A surface that mixes aromatic and aliphatic side chains with polar and charged ones poses a chemical problem: a binder must cover the oily parts without stranding groups that would otherwise bond to water. Here that surface belongs to a DUF306 domain-containing protein from Siphonobacter, and the binder is a helical minibinder of 66 residues. All structures and binding effects below are predicted by computer, not measured.

Target sequence: MIFSFKQLLILVFVFSTTTLGASLPPTGKWSYGRFSPSSFWGTDGSYKGAANEQAMALHLQANGTFEMYVLNSATYYNCSTSSYTYWKGKMQLGDQTFTLTPQQGTYRGEYSCYAGKNFKRPANATEIAAARKQYRYVWEKDLEGRTALRIFFGLEDHRGVVFTQANW

Starting binder: DEEEEKKELMAIAKQLLQFLQDFETGKRSRDSVQIFWFQEETMPIFSKNKELYEIAKKEFKKILLK

This is the structural model for those sequences.
Amino acid sequence: MIFSFKQLLILVFVFSTTTLGASLPPTGKWSYGRFSPSSFWGTDGSYKGAANEQAMALHLQANGTFEMYVLNSATYYNCSTSSYTYWKGKMQLGDQTFTLTPQQGTYRGEYSCYAGKNFKRPANATEIAAARKQYRYVWEKDLEGRTALRIFFGLEDHRGVVFTQANW
Amino acid sequence: DEEEEKKELMAIAKQLLQFLQDFETGKRSRDSVQIFWFQEETMPIFSKNKELYEIAKKEFKKILLK
């Protein structure tokens, strides 16, 4: 009736020893679009408000952490909108997957026609919890033949988006 | 202020419509739509207006599931 506790411990030990040594983890810095941290945070004095601009950057670290940056900037009807999203937290690798679990984040918005609505604030607990997500990836080459990751944004995303290796 | 909230919602709605038009006219790629929707899906404005969220979600899913 009662299963042996030692048998359960042996099974857990065996499984826990088989995950080390994966030859191609997706660690490193990856980007879609033009990105730099100093431009993203505005510490170099640069301004974003030009034509449509998008960037997404990931720093996937071997120590099991990550950072993510997302920028969408667009001009419609002579009004520009720039949305900045930053996440930092834990990253867990799986079989051709990585799961990002944010622990903190920052939202920033800039609106040329509604400057009183400009803001910068931390993400709240509900927003942090909702941002947890698993991604599937495959290795490939970009148009220049350089190392890239194709990252899929969910179970229904069969096409993915190509991120190139970066040194930002 | 309720009036300021309505102005913000209208501005966002106009931006979403133009974004979708840009995709339909070829000014934006499918990858651009994916990155945009990824960010917008979690934006606080959608938590304030479920109807706008459901409309936007439906339209972006048409694009992204093709």
């Amino acid at each position: 009736m009662i299963f042996s506790f030692k048998q359960l411990l042996i099974l857990v030990f065996v499984f826990s020893t088989t995950t080390l040594g994966a030859s191609l983890p997706p660690t490193g810095k990856w980007s879609y679009g033009r990105f730099s941290p100093s431009s993203f945070w505005g510490t170099d004095g640069s301004y974003k408000g030009a034509a449509n601009e998008q960037a997404m950057a990931l720093h996937l670290q071997a120590n099991g952490t990550f950072e993510m940056y997302v920028l969408n900037s667009a001009t419609y009807y002579n009004c520009s909108t720039s949305s900045y999203t930053y996440w930092k937290g834990k990253m867990q690798l799986g079989d051709q997957t990585f799961t990002l679990t944010p622990q903190q984040g920052t939202y920033r918005g800039e609106y040329s026609c509604y400057a009183g609505k400009n803001f910068k604030r931390p993400a709240n607990a509900t927003e942090i919890a909702a941002a947890r997500k698993q991604y599937r990836y495959v290795w490939e080459k970009d148009l220049e033949g350089r190392t890239a990751l194709r990252i899929f944004f969910g179970l229904e995303d069969h096409r993915g988006v190509v991120f190139t290796q970066a040194n930002w | 202020d309720e009036e300021e909230e309505k102005k913000e919602l209208m501005a966002i709605a106009k931006q979403l419509l133009q974004f979708l038009q840009d995709f339909e006219t070829g000014k934006r790629s499918r990858d651009s739509v994916q990155i945009f929707w990824f960010q917008e899906e979690t934006m606080p404005i959608f938590s304030k207006n479920k109807e706008l969220y459901e409309i936007a979600k439906k339209e972006f899913k048409k694009i992204l599931l093709k």

Each trial mutates the baseline, the best design so far.

Problem: Binder Arg28, in a loop, grazes target Asn52, Gln54, Ala74 and Tyr76, while Pro44 has no steady partner. What do R28Y and P44V do?

Solution: The pair is predicted to be very damaging and is dropped. No reliable bound structure emerges, so neither mutation can be singled out.

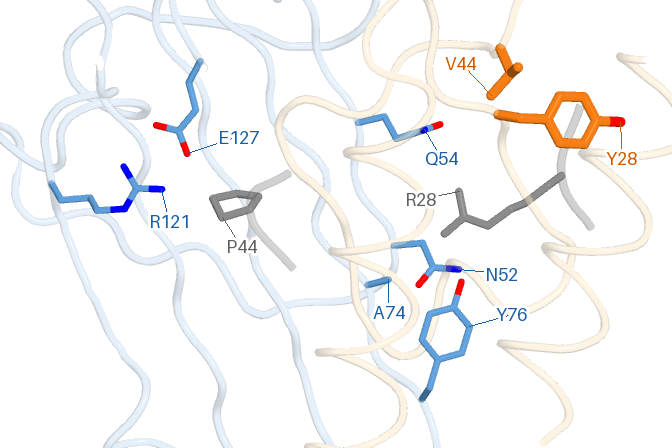
R28Y and P44V near target Asn52, Gln54, Arg121 and Glu127, with old side chains gray, new ones orange and target residues blue. Only one of the repeated predictions is pictured each time, with dashes for its possible hydrogen bonds; the discussion ignores those that don't recur across predictions.

Problem: Binder Phe19 brushes target Tyr76, and Gln34 lies against target Phe153 and Val161. How do F19M and Q34Y fare?

Solution: They are predicted to impair binding greatly, and the baseline stands. Met19 meets target Asn72, while Tyr34 trades the hydrophobic partners for a hydrogen bond to target Asp157. The binder shifts and its Arg30 loses a salt bridge to that aspartate, which may contribute.

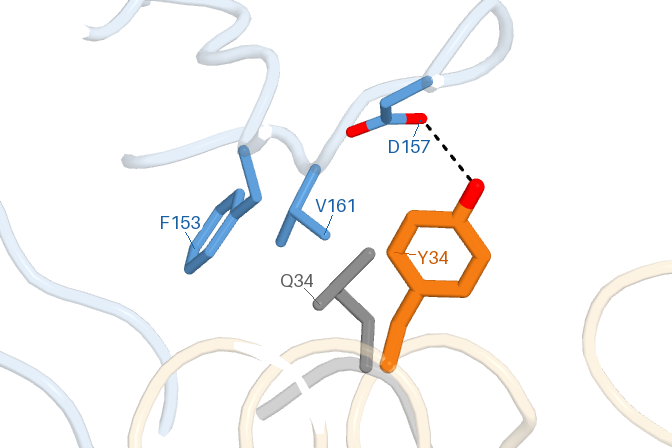
Q34Y with target Phe153, Asp157 and Val161.

Problem: Binder Lys61 just reaches target Glu156, and the terminal Lys66 has no regular contact. What follows from K61E and K66Q?

Solution: This variant is expected to be a stronger binder and becomes the baseline. Glu61 has no steady partner and Gln66 only skims target Arg159, so the contacts do not explain the gain.

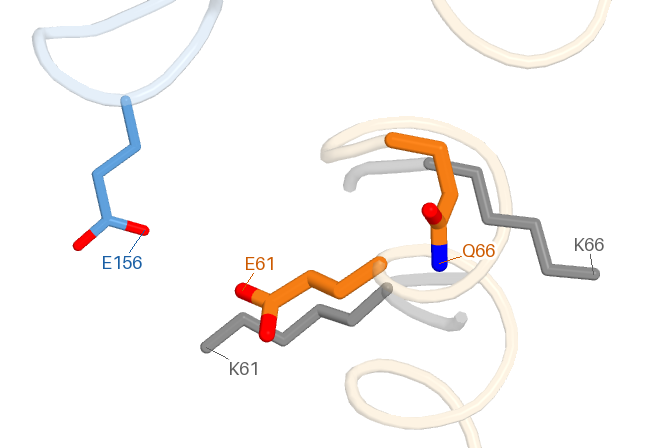
K61E and K66Q with target Glu156.

Problem: Binder Ala11, in the first helix, makes no lasting target contact. What does A11F do?

Solution: It is predicted to improve binding and is carried forward. The ring nestles among target Thr81, Ser82, Ser83, Gly109, Glu110, Tyr111 and Phe119, probably filling space that a methyl group leaves open. The binder repositions, bringing its Lys7 against target Lys117 and its Glu8 against target Phe119 and Arg121.

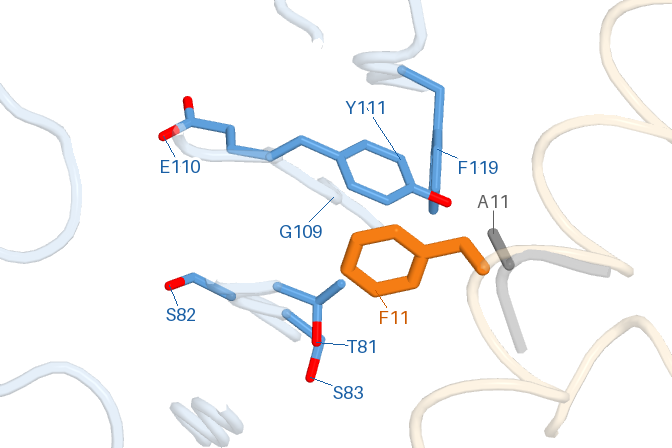
A11F with target Thr81, Ser83, Tyr111 and Phe119.

Problem: Binder Ser32, in the second helix, hydrogen-bonds to target Gln54, including through the backbone. What about S32R?

Solution: The mutation is predicted to be tolerated, with no real gain, so the baseline stays. Arginine keeps the backbone bond and lies along target Tyr32 and Gln54, perhaps offsetting the lost serine bond.

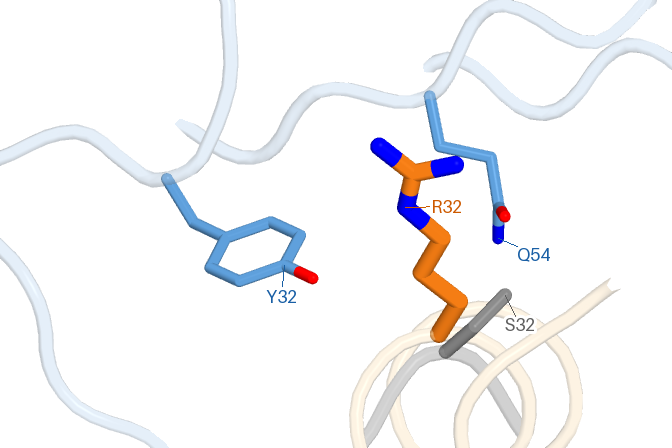
S32R with target Tyr32 and Gln54.

Problem: Binder Gln39 rests on target Val70 and Thr85 and hydrogen-bonds to the threonine. What is the effect of Q39L?

Solution: A much weaker binder is expected, and it is discarded. No dependable pose is found. Leucine is similar in size but has no amide, suggesting that this site needs hydrogen bonding as well as bulk.

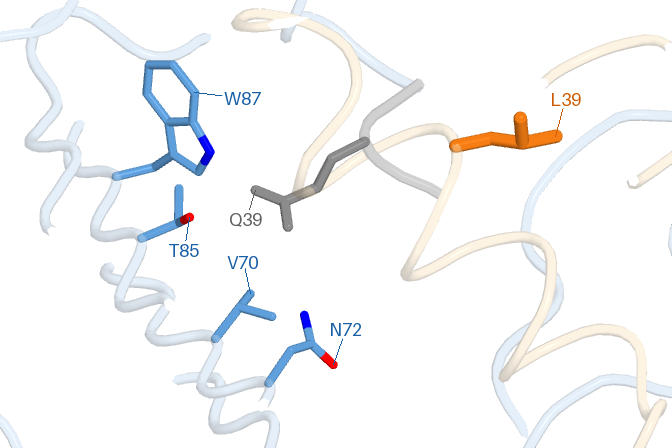
Q39L with target Val70, Asn72, Thr85 and Trp87.

Problem: Binder Phe38 sits on target Met56, Met68, Val70 and Phe153, while Ile45 has no steady contact. How do F38N and I45K compare?

Solution: Predicted binding is about unchanged, and neither is adopted. Asn38 keeps Phe153 and hydrogen-bonds to target Lys133 and Tyr135. Lys45 reaches target Tyr107, and binder Glu41 forms a salt bridge with Lys133. Together these may repay the lost hydrophobic packing.

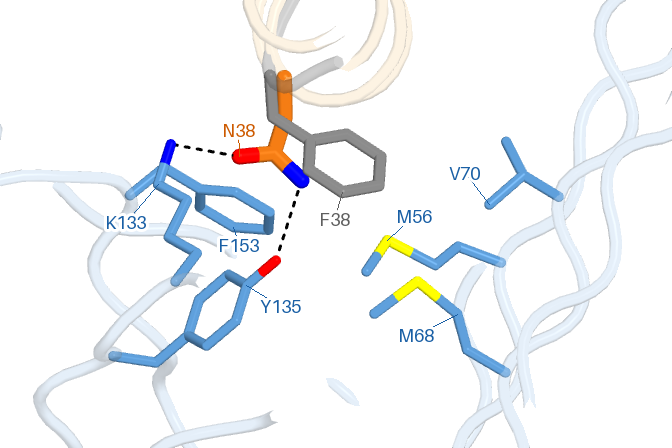
F38N with target Met56, Lys133, Tyr135 and Phe153.

Problem: Binder Gln15 hydrogen-bonds to the target backbone at Asn72 and Thr81, and to the Thr81 and Ser83 side chains. What does Q15L bring?

Solution: It is predicted to impair binding and is left behind. Leucine still touches Thr81 but cannot supply those bonds, the likely cost.

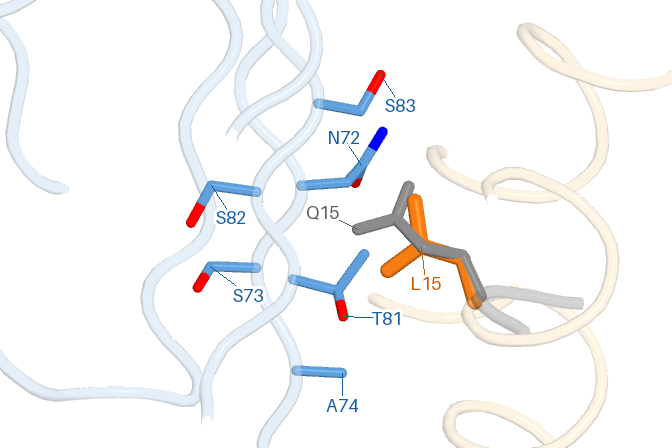
Q15L with target Asn72, Thr81 and Ser83.

Problem: Binder Ser32 bonds to target Gln54. Binder Thr42 contacts target Trp87, Ala130 and Ala131, with a backbone hydrogen bond to target Tyr107. What happens with S32R plus T42P?

Solution: The combination is predicted to be damaging, so the baseline holds. Arg32 touches target Tyr32 and Gln54, but Pro42 has no stable contact and the pose moves. Since S32R alone is neutral in the model, suspicion falls on proline, which tends to distort helices.

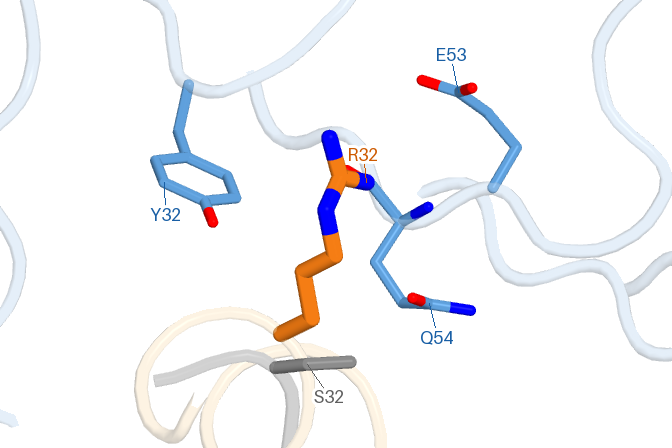
S32R with target Tyr32, Glu53 and Gln54.

Problem: Binder Phe38 covers target Met56, Met68, Val70 and Phe153. How does F38L fare?

Solution: Leucine is predicted to impair binding severely and is not kept. It touches Met56, Phe153 and target Lys133 but loses Met68 and Val70, and binder Lys7 and Glu8 lose contacts too. It apparently offers neither phenylalanine's reach nor asparagine's hydrogen bonds.

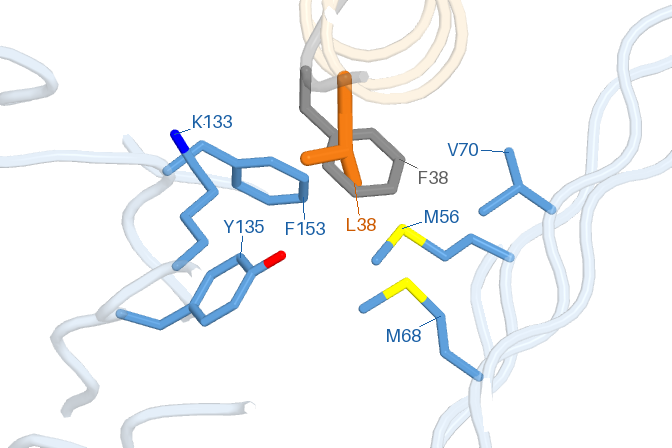
F38L with target Met56, Met68, Val70 and Phe153.

Problem: Binder Thr42 lies against target Trp87, Ala130 and Ala131, and Leu65 against target Glu156. What comes of T42L and L65E?

Solution: The variant is expected to be a far weaker binder and is set aside. With no trustworthy pose, crowding by Leu42 and repulsion between Glu65 and Glu156 are only possibilities.

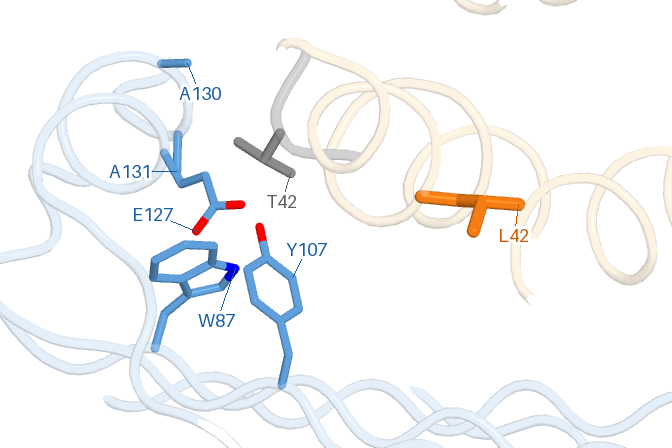
T42L with target Trp87, Tyr107, Ala130 and Ala131.

Problem: In this baseline, binder Arg28 hydrogen-bonds to the target backbone at Asn52 and Ser73, while Pro44 grazes target Arg121 and Glu127. What do R28I and P44I do?

Solution: They are predicted to be highly damaging and are rejected. Again no credible complex emerges. Arginine's bonds or proline's hold on backbone shape could matter, but these positions are only tested together.

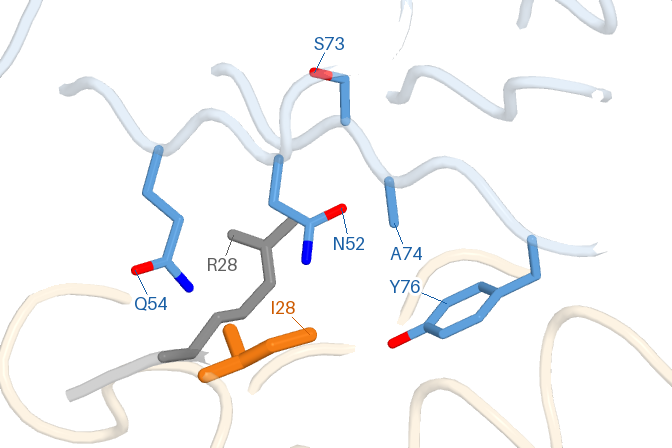
R28I with target Asn52, Gln54 and Ser73.

Problem: Binder Gln18 contacts target Ala74 and Tyr76, and Phe38 contacts target Met56, Met68, Val70 and Phe153. What about Q18Y with F38Y?

Solution: A weaker binder is expected, and the baseline remains. Tyr18 adds target Thr81, but Tyr38 retains only Phe153. Its hydroxyl may suit the hydrophobic patch poorly, though Q18Y could share the blame.

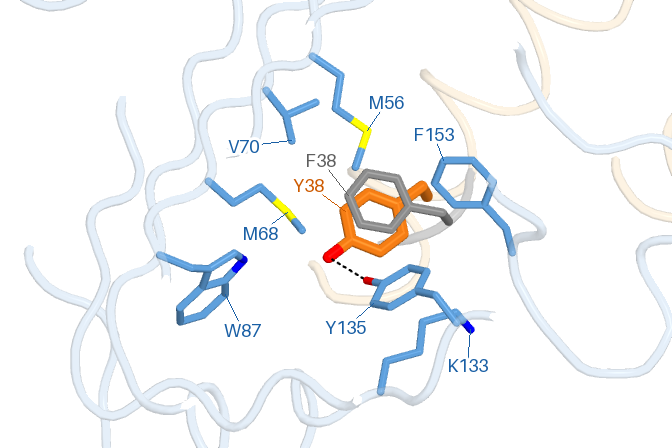
F38Y with target Met56, Met68, Val70 and Phe153.

Problem: Binder Phe36 leans on target Asn72. What is the effect of F36R?

Solution: A large loss of binding is predicted, and the mutation is dropped. The binder shifts, placing Arg36 by target Phe153, Glu156 and Asp157, while binder Arg30 loses its Asp157 salt bridge. The new charge may favor a poorer arrangement.

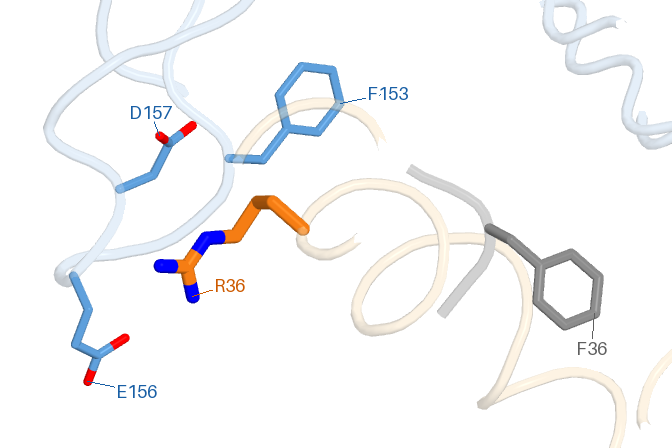
F36R with target Phe153, Glu156 and Asp157.

Problem: Binder Phe11 fills the site lined by target Thr81, Ser83, Tyr111 and Phe119. What does F11H do?

Solution: Histidine is predicted to impair binding, so phenylalanine stays. His11 hydrogen-bonds to Thr81 and touches target Tyr114, but gives up the broad packing. The smaller, more polar ring seems a poorer fit.

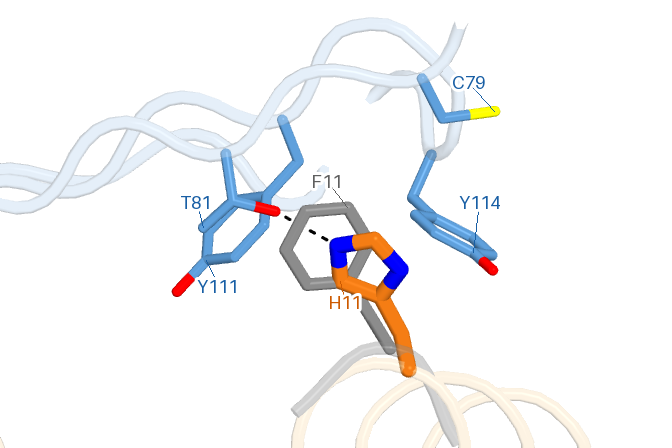
F11H with target Cys79, Thr81, Tyr111 and Tyr114.

Problem: Binder Ser32 hydrogen-bonds to target Gln54. How does S32Y fare?

Solution: It is expected to make a much weaker binder and is not retained. Tyrosine keeps the backbone bond and rests on Gln54, while binder Lys7 and Glu8 lose contacts. Given arginine's neutral result, a rigid ring is a likelier problem than size alone.

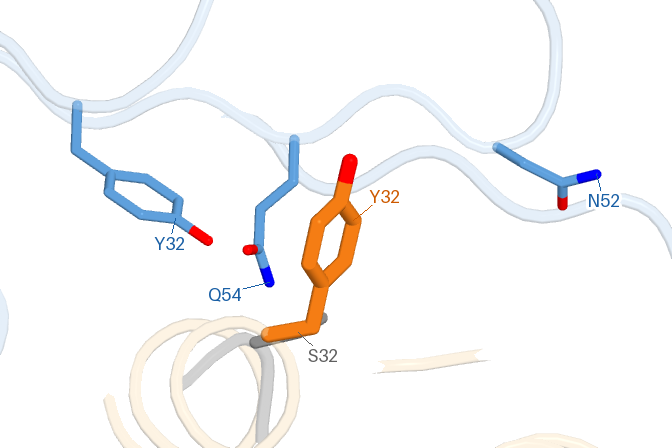
S32Y with target Tyr32, Asn52 and Gln54.

The best design carries A11F, K61E and K66Q. It is expected to be a much stronger binder than the starting design, and its interface is modelled with confidence.

Final binder: DEEEEKKELMFIAKQLLQFLQDFETGKRSRDSVQIFWFQEETMPIFSKNKELYEIAKKEFEKILLQ

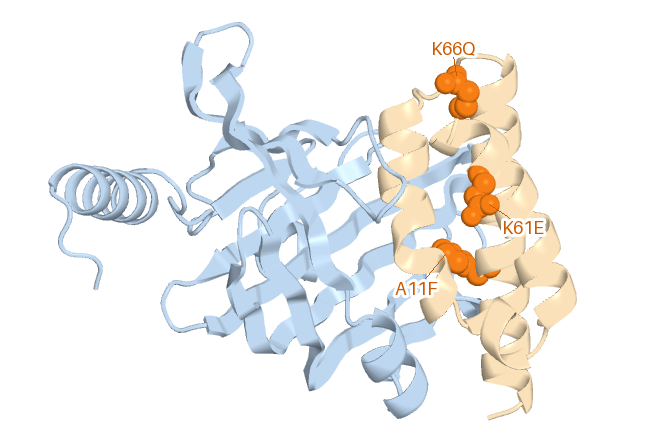
The final complex, with the target pale blue, the binder pale orange and side chains that differ from the start as orange spheres.

For this target, the predictions favor phenylalanine at binder position 11, against target Tyr111 and Phe119, and at position 38, over the target's Met56 and Phe153 patch, which binder Ile35 also covers. Asparagine at 38 is tolerated when paired with Lys45. Around these hydrophobic contacts, the predictions favor hydrogen-bonding glutamines at binder positions 15 and 39, serine or flexible arginine at 32, and phenylalanine at 36. Binder Arg28, Gln34, Thr42 and Pro44 are best kept, though the evidence comes from paired mutations. The modelled interface also has salt bridges from binder Glu8 and Arg30 to target Arg121 and Asp157, respectively.

The predictions argue against leucine at binder positions 15, 38 and 39, histidine at 11, tyrosine at 32, arginine at 36 and probably proline at 42. They favor hydrophobic bulk where it fits the target's surface, and polar groups where the target offers hydrogen bonds.